Biochemist: The target is a YlxP-like protein from Bacillota, and the binder is a nanobody.

Target sequence: MIIGCGRITLYLADGHSLKDKRRVLQSIISRMRSKFNVAVAEIADQDLWQKITLGIAVIGGNSAHAGSQLQAIIDWLEAEPRLRVGEVETEIL

Starting nanobody: DVQLVESGGGLVQAGGSLRLSCAASGFTVGKHLMYWGRQAPGKGREWVSFIYAGINATAYASSVKGRFTISRDNAKNTLYLQMNNLKPEDTALYYCAKVDLVPPGDYYDSWGQGTQVTVSS

Predicted starting complex, target first:
Amino acid sequence: MIIGCGRITLYLADGHSLKDKRRVLQSIISRMRSKFNVAVAEIADQDLWQKITLGIAVIGGNSAHAGSQLQAIIDWLEAEPRLRVGEVETEIL
Amino acid sequence: DVQLVESGGGLVQAGGSLRLSCAASGFTVGKHLMYWGRQAPGKGREWVSFIYAGINATAYASSVKGRFTISRDNAKNTLYLQMNNLKPEDTALYYCAKVDLVPPGDYYDSWGQGTQVTVSS
Repeated sequence: MIIGCGRITLYLADGHSLKDKRRVLQSIISRMRSKFNVAVAEIADQDLWQKITLGIAVIGGNSAHAGSQLQAIIDWLEAEPRLRVGEVETEIL
Repeated sequence: DVQLVESGGGLVQAGGSLRLSCAASGFTVGKHLMYWGRQAPGKGREWVSFIYAGINATAYASSVKGRFTISRDNAKNTLYLQMNNLKPEDTALYYCAKVDLVPPGDYYDSWGQGTQVTVSS
């Protein structure tokens, strides 16, 4: 069993409150789960308006498959106009 | 016509260092997920390290963490693997690979011919 996991920092482009952040975050998580076979949650920075730290995990049949799924998720996040992708850390377990 | 040409392999004593190169043509290295894999005689292929497209993120197999470093030079369109503190169990044919994402959630990879690394004790 191969697990690809990531910690992804995101910055909210136009939010001014935790309510704004929660609305965008809920949308992103729901759409990510619909598009990818991924486990996803906010894992830090819950009290900050402009910063989101997501944890993600994917299961792959091999390391290349796990890595390709992580790349696809990163690309998808990079395309989201309401967010800017910051630091990304990954591991293949 | 995608081509990947590995070089920099050779014979080295345990504890030594080598730097592998993967010269790419037909595509832009920085726009694709790239990786190094290896295959020892009589064994299956093993992944070694990933470098992600478009961001500054990498991943390593547990057996090589802290000893190997993947990098790329976009000006030369070349991928590198710096291998330090080499051990006899690192002996293998090393090749680089380019990953193409295939929606929805699939992929294929393209491989070079490889460069031999032999670590003597």

Where do they meet?

Structural biologist: On a target helix and the neighbouring strand. The binder's CDR1 residues L33 and Y35 and CDR3 residues L101 and Y107 lie against the helix, between target A64 and A72. Its framework W47 and CDR2 residues F50 and Y52 span helix and strand, while its I55 and A57 cover target V88. These structures and all the binding effects are computed rather than measured, so they may be mistaken.

Biochemist: Would G54R+I55V likely compromise the binder's hold?

Structural biologist: Unlikely; the hold is predicted to tighten. In CDR2, glycine has no steady contact, whereas arginine forms a salt bridge with target D75. The shorter valine keeps target V88 but loses I74. Binder Y52 gains packing against target G67, binder T58 gains a backbone hydrogen bond to target T90, and binder W47 loses its hydrogen bond to target S63. Charge pairing plausibly helps, though neither substitution is isolated. This becomes the template, the design that candidates are built on and compared with.

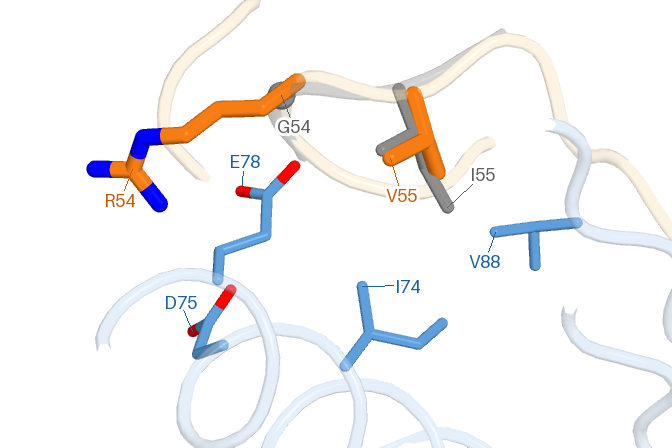
G54R+I55V near target I74, D75, E78 and V88, with old side chains gray, new ones orange and target residues blue. Here and below, any dashes link polar atoms that lie close in one sampled model; the text follows the consensus of the predictions, so the two can differ.

Biochemist: Good or bad for binding: A57F?

Structural biologist: Very bad, by prediction. This CDR2 alanine sits against target V88, and with phenylalanine the binder cannot be placed reliably. I infer that there is too little room for a ring beside the strand.

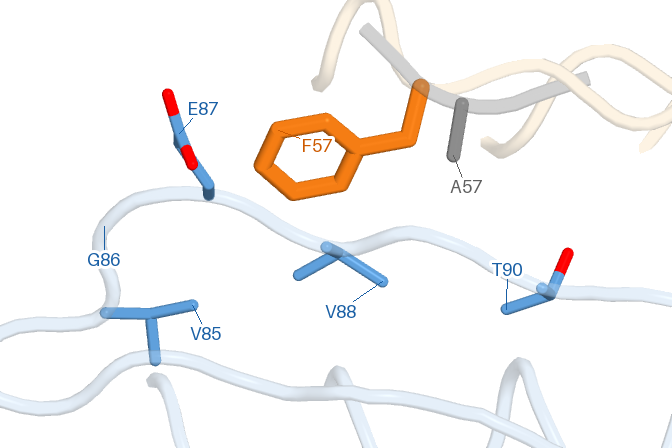
A57F beside target V85 through V88 and T90.

Biochemist: I only have budget for candidates that improve binding. Does A53Q qualify?

Structural biologist: It doesn't; predicted binding drops sharply. This CDR2 position keeps its backbone hydrogen bond to target Q71, and glutamine adds packing there and a hydrogen bond to target D75. Binder R54 gains a salt bridge with target E78, while binder F50 loses target G67. Those contacts don't explain so large a drop.

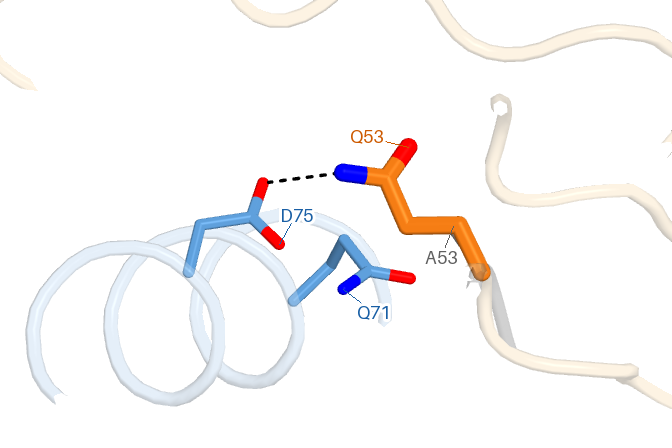
A53Q with target Q71 and D75.

Biochemist: Would Y52F hurt the binder's grip?

Structural biologist: No, it is predicted to improve it. Removing the hydroxyl costs a hydrogen bond to target T90, but the ring still touches target G67, Q71 and T90 and now reaches L70. This partly hydrophobic spot between helix and strand seems to prefer a nonpolar ring. Binder R54 adds a salt bridge to target E78, and binder A57 and A59 pick up target T90 and E91 respectively, although binder F50 loses target G67. This is the new template.

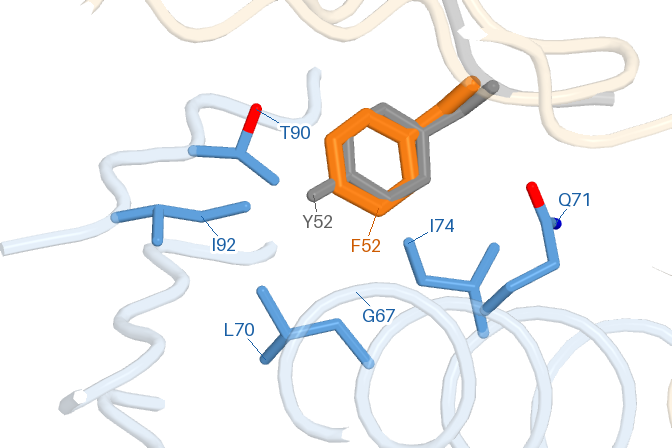
Y52F among target G67, L70, Q71, I74, T90 and I92.

Biochemist: Is A57S+L101P+G105Y likely to compromise the hold?

Structural biologist: Yes, the modelled hold weakens. Serine keeps alanine's packing and adds hydrogen bonds to target V88 and T90. In CDR3, where glycine only grazes target H65, tyrosine makes a backbone hydrogen bond to it and rests on target F36. Binder V99 also gains target S68. But proline trades leucine's packing across target S68, Q71 and A72 for a faint touch on S68, which may outweigh the gains.

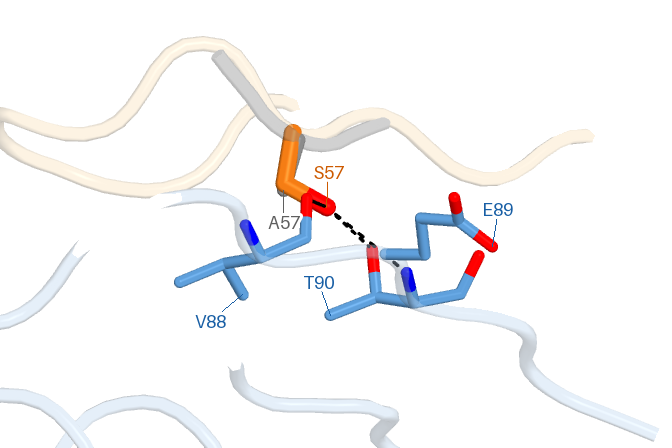
A57S alongside target V88, E89 and T90.

Biochemist: Is F52P+Y107W good or bad for binding?

Structural biologist: Bad, by a wide predicted margin, and no dependable bound arrangement emerges. Proline removes the ring lying against target L70 and its neighbours and may distort CDR2. Tryptophan replaces a tyrosine that hydrogen-bonds to target N62 and covers target A64, H65 and S68. Either could be responsible.

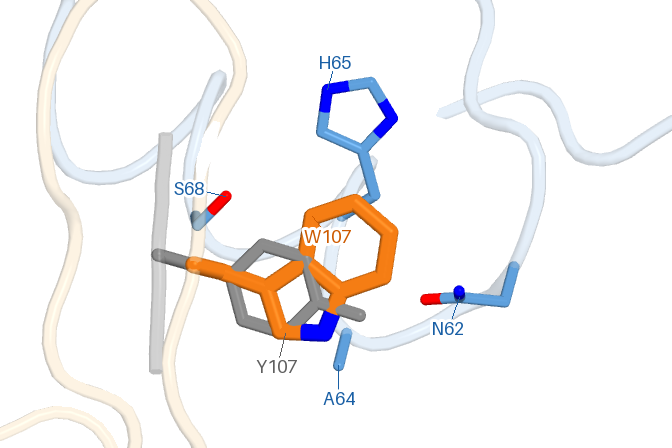
Y107W laid onto the template's pose, with target N62, A64, H65 and S68.

Biochemist: Does D109E earn a place in my budget?

Structural biologist: It doesn't; predicted binding is about flat. The CDR3 aspartate skims target A64, and the longer glutamate settles against it with the same charge. That apparently adds little, so the template stays.

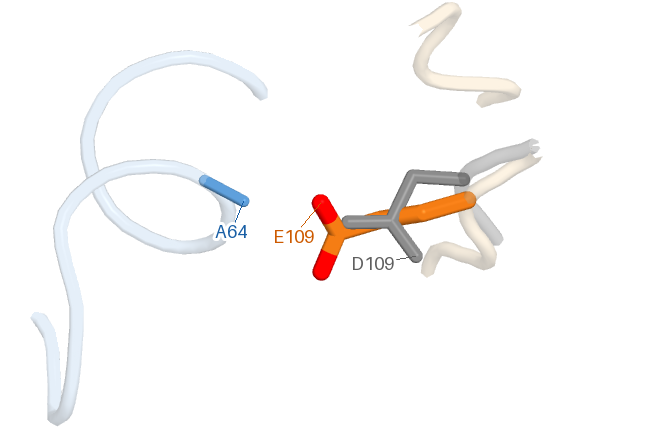
D109E next to target A64.

Biochemist: Would A53I+R54S+A57G hurt the grip?

Structural biologist: Yes, it is expected to weaken binding greatly. Isoleucine keeps the backbone hydrogen bond to target Q71 and adds packing there. However, serine gives up arginine's salt bridges with target D75 and E78, and glycine loses alanine's packing on target V88 and T90. Both losses are plausible causes.

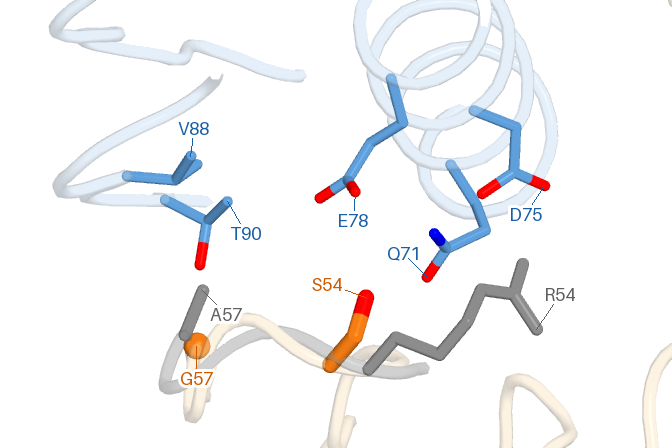
R54S+A57G with target Q71, D75, E78, V88 and T90.

Biochemist: Would A59L+D109I likely loosen the hold?

Structural biologist: Yes, a looser hold is predicted. In CDR2, leucine keeps alanine's contacts with target E91 and I92 and adds T90, but binder F50 loses target I92. Isoleucine, like aspartate, hardly reaches target A64. The leucine may crowd the nearby ring, or the lost charge may matter to CDR3.

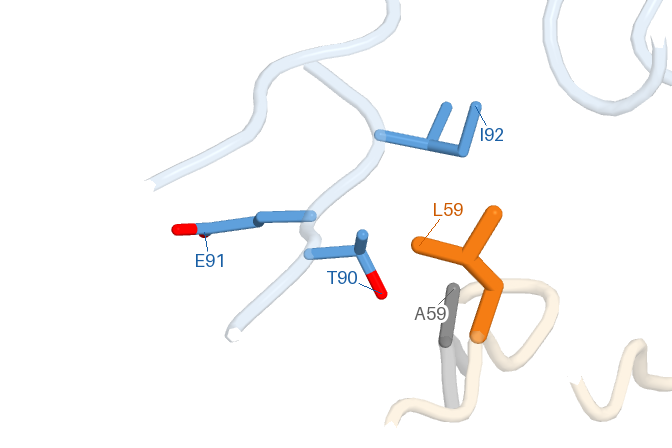
A59L against target T90, E91 and I92.

Biochemist: Good or bad: A57V+A59Y+V99Q?

Structural biologist: Very bad in the prediction, with no trustworthy placement to read contacts from. Both template alanines lie against the target strand, so larger side chains may not fit. The CDR3 valine only brushes target S68, but I can't exclude an effect of glutamine there.

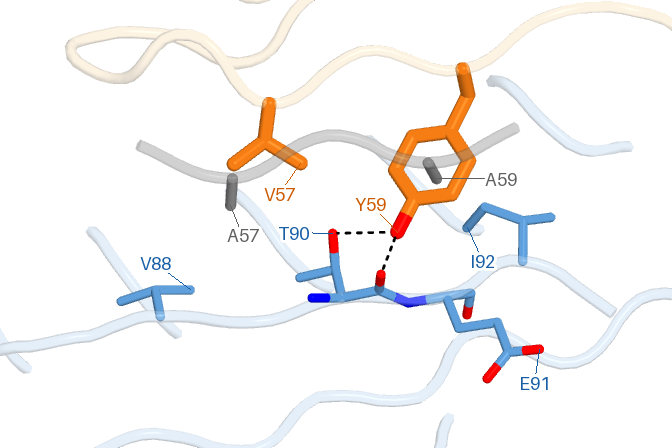
A57V+A59Y along target V88, T90, E91 and I92.

Biochemist: Does F50A+R54L+A59S qualify for my budget?

Structural biologist: It doesn't; computed binding falls steeply, and the binder's position becomes uncertain. Alanine removes a ring covering target S63, A64 and I92, leucine cannot form salt bridges with target D75 and E78, and serine puts a polar group beside target E91 and I92. Their shares of the loss can't be separated.

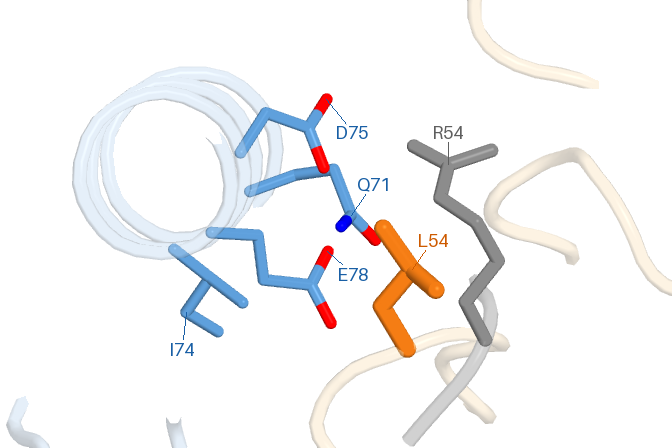
R54L laid onto the template's pose, with target Q71, I74, D75 and E78.

Biochemist: Would D106G hurt the binder's grip?

Structural biologist: No, binding is expected to hold steady. Neither aspartate nor glycine makes a lasting target contact at this CDR3 position, which probably explains the indifference. The template is unchanged.

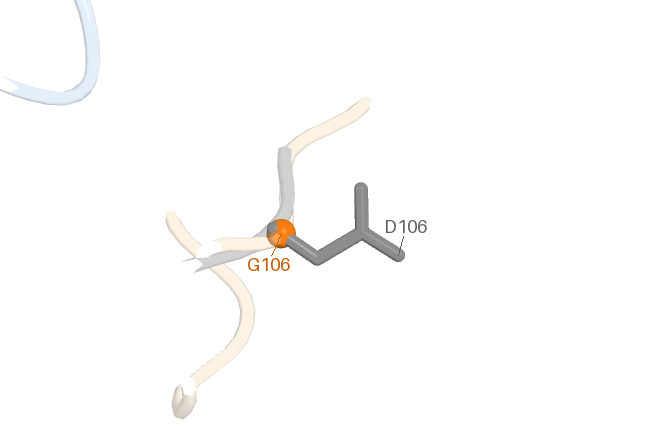
D106G, with no target residue close enough to draw.

Biochemist: Would L33Q+A57P+Y107F likely compromise the hold?

Structural biologist: Yes, severely, according to the prediction, which finds no convincing complex. Glutamine replaces a nonpolar contact with target G67 and Q71, proline constrains the backbone beside target V88 and T90, and phenylalanine lacks the hydroxyl that presumably bonds to target N62. Any of these might contribute.

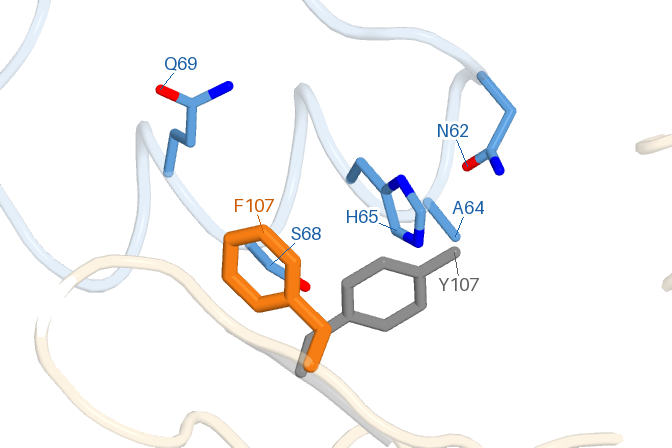
Y107F near target N62, A64, H65, S68 and Q69.

Biochemist: Good or bad for binding: H32Y+L101V+D109E?

Structural biologist: Good, as modelled, and it becomes the template. Binder position 32 in CDR1 has no steady target contact either way. Valine preserves leucine's packing on target S68, Q71 and A72, and glutamate, like aspartate, only skims target A64 here. Binder P104 now rests on target F36, so CDR3 may sit more favorably. D109E alone is neutral, which points toward the other substitutions or the combination.

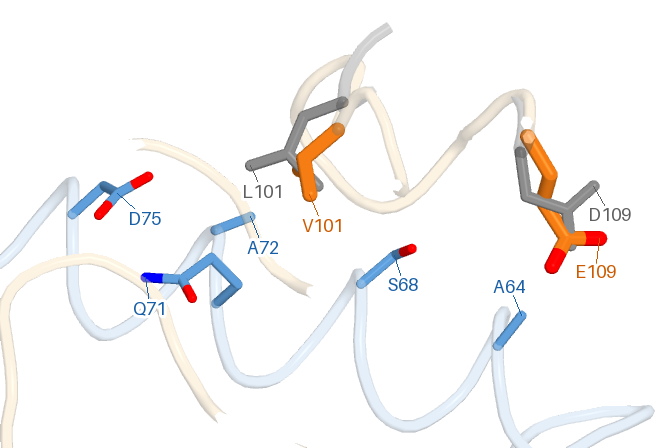
L101V+D109E with target A64, S68, Q71, A72 and D75.

Biochemist: Is A57S+V101P+P104G worth my budget?

Structural biologist: It isn't; predicted binding goes far down. Serine again adds hydrogen bonds to target V88 and T90, and binder E109 settles against target A64. But proline reduces valine's helix packing to a graze of target S68, and glycine loses the contact with target F36. Lost CDR3 packing is a reasonable explanation, though serine never appears without that proline and could carry its own cost.

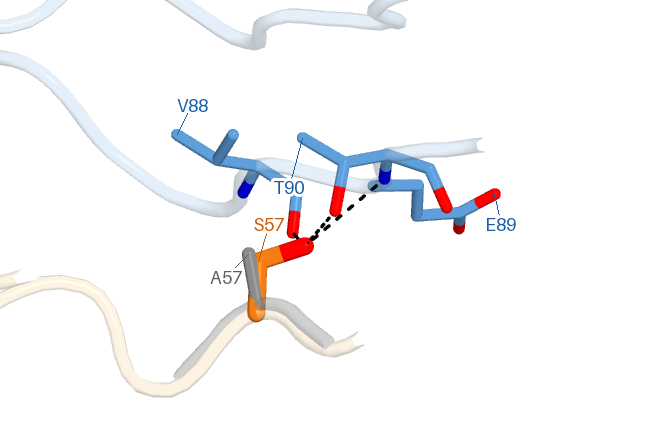
A57S beside target V88, E89 and T90.

Biochemist: Would P104G+G105Y hurt the grip?

Structural biologist: Yes, weaker binding is predicted. Binder position 104 again loses target F36. Tyrosine replaces glycine's light touches on target H65, S68 and Q69 with packing on target N37 and a backbone hydrogen bond to H65. Perhaps that cannot compensate for proline's contact and stiffness.

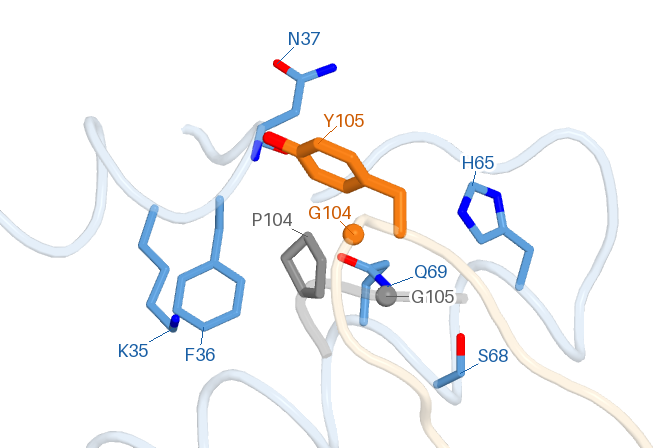
P104G+G105Y near target F36, N37, H65, S68 and Q69.

Biochemist: Is A53N+T58V+Y107Q likely to compromise the hold?

Structural biologist: Yes, the predicted hold is far weaker. Asparagine adds packing on target Q71 and hydrogen bonds to it and target D75, while valine keeps threonine's backbone bond to target T90. Glutamine retains target N62, A64 and H65 and bonds to the H65 backbone, but loses S68. Elsewhere, binder L33, R54 and A57 lose target Q71, D75 and T90 respectively. The new polar contacts may come at the expense of better ones.

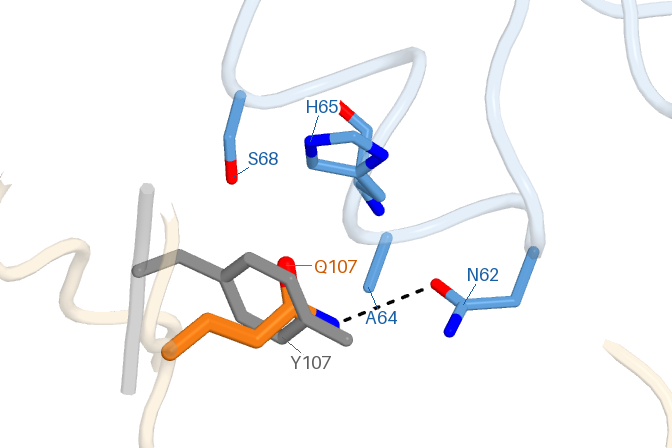
Y107Q with target N62, A64, H65 and S68.

Biochemist: Which design comes out best overall?

Structural biologist: The one carrying H32Y+Y52F+G54R+I55V+L101V+D109E. It is predicted to bind far better than the start, with a confidently modelled interface that also includes a salt bridge from binder framework K65 to target E91.

Final sequence: DVQLVESGGGLVQAGGSLRLSCAASGFTVGKYLMYWGRQAPGKGREWVSFIFARVNATAYASSVKGRFTISRDNAKNTLYLQMNNLKPEDTALYYCAKVDVVPPGDYYESWGQGTQVTVSS

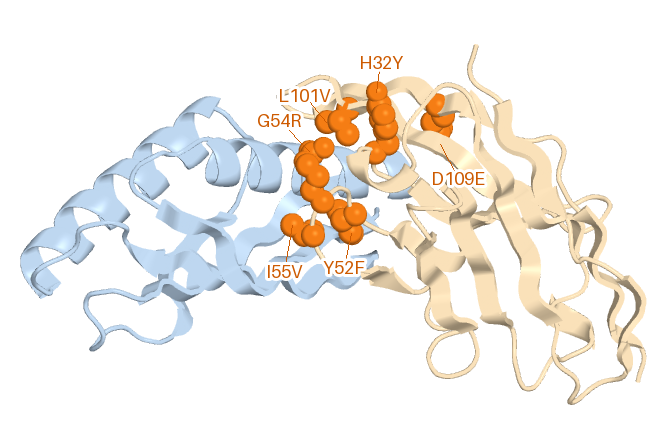
The whole final complex, with the target pale blue, the binder pale orange and side chains that differ from the start as orange spheres.

Biochemist: So what does this target want from a binder?

Structural biologist: The predictions favor an aromatic core of binder W47, F50 and F52 across the helix and strand, with phenylalanine preferred over tyrosine at 52. They also favor arginine at binder 54 facing target D75 and E78, and small alanines at binder 57 and 59 against the strand. Along the helix, they favor keeping binder L33, Y107 and a branched nonpolar residue at 101, with binder P104 reaching target F36.

They disfavor a bulky ring at binder 57 and glutamine at 53. Less certainly, since the evidence comes from combined substitutions, they disfavor other enlargements at 53, 57 and 59, losing the charge at 54, and proline at 52 or 101. Extra hydrogen bonds are no guarantee of better predicted binding here; close nonpolar fit and complementary charge appear to matter more.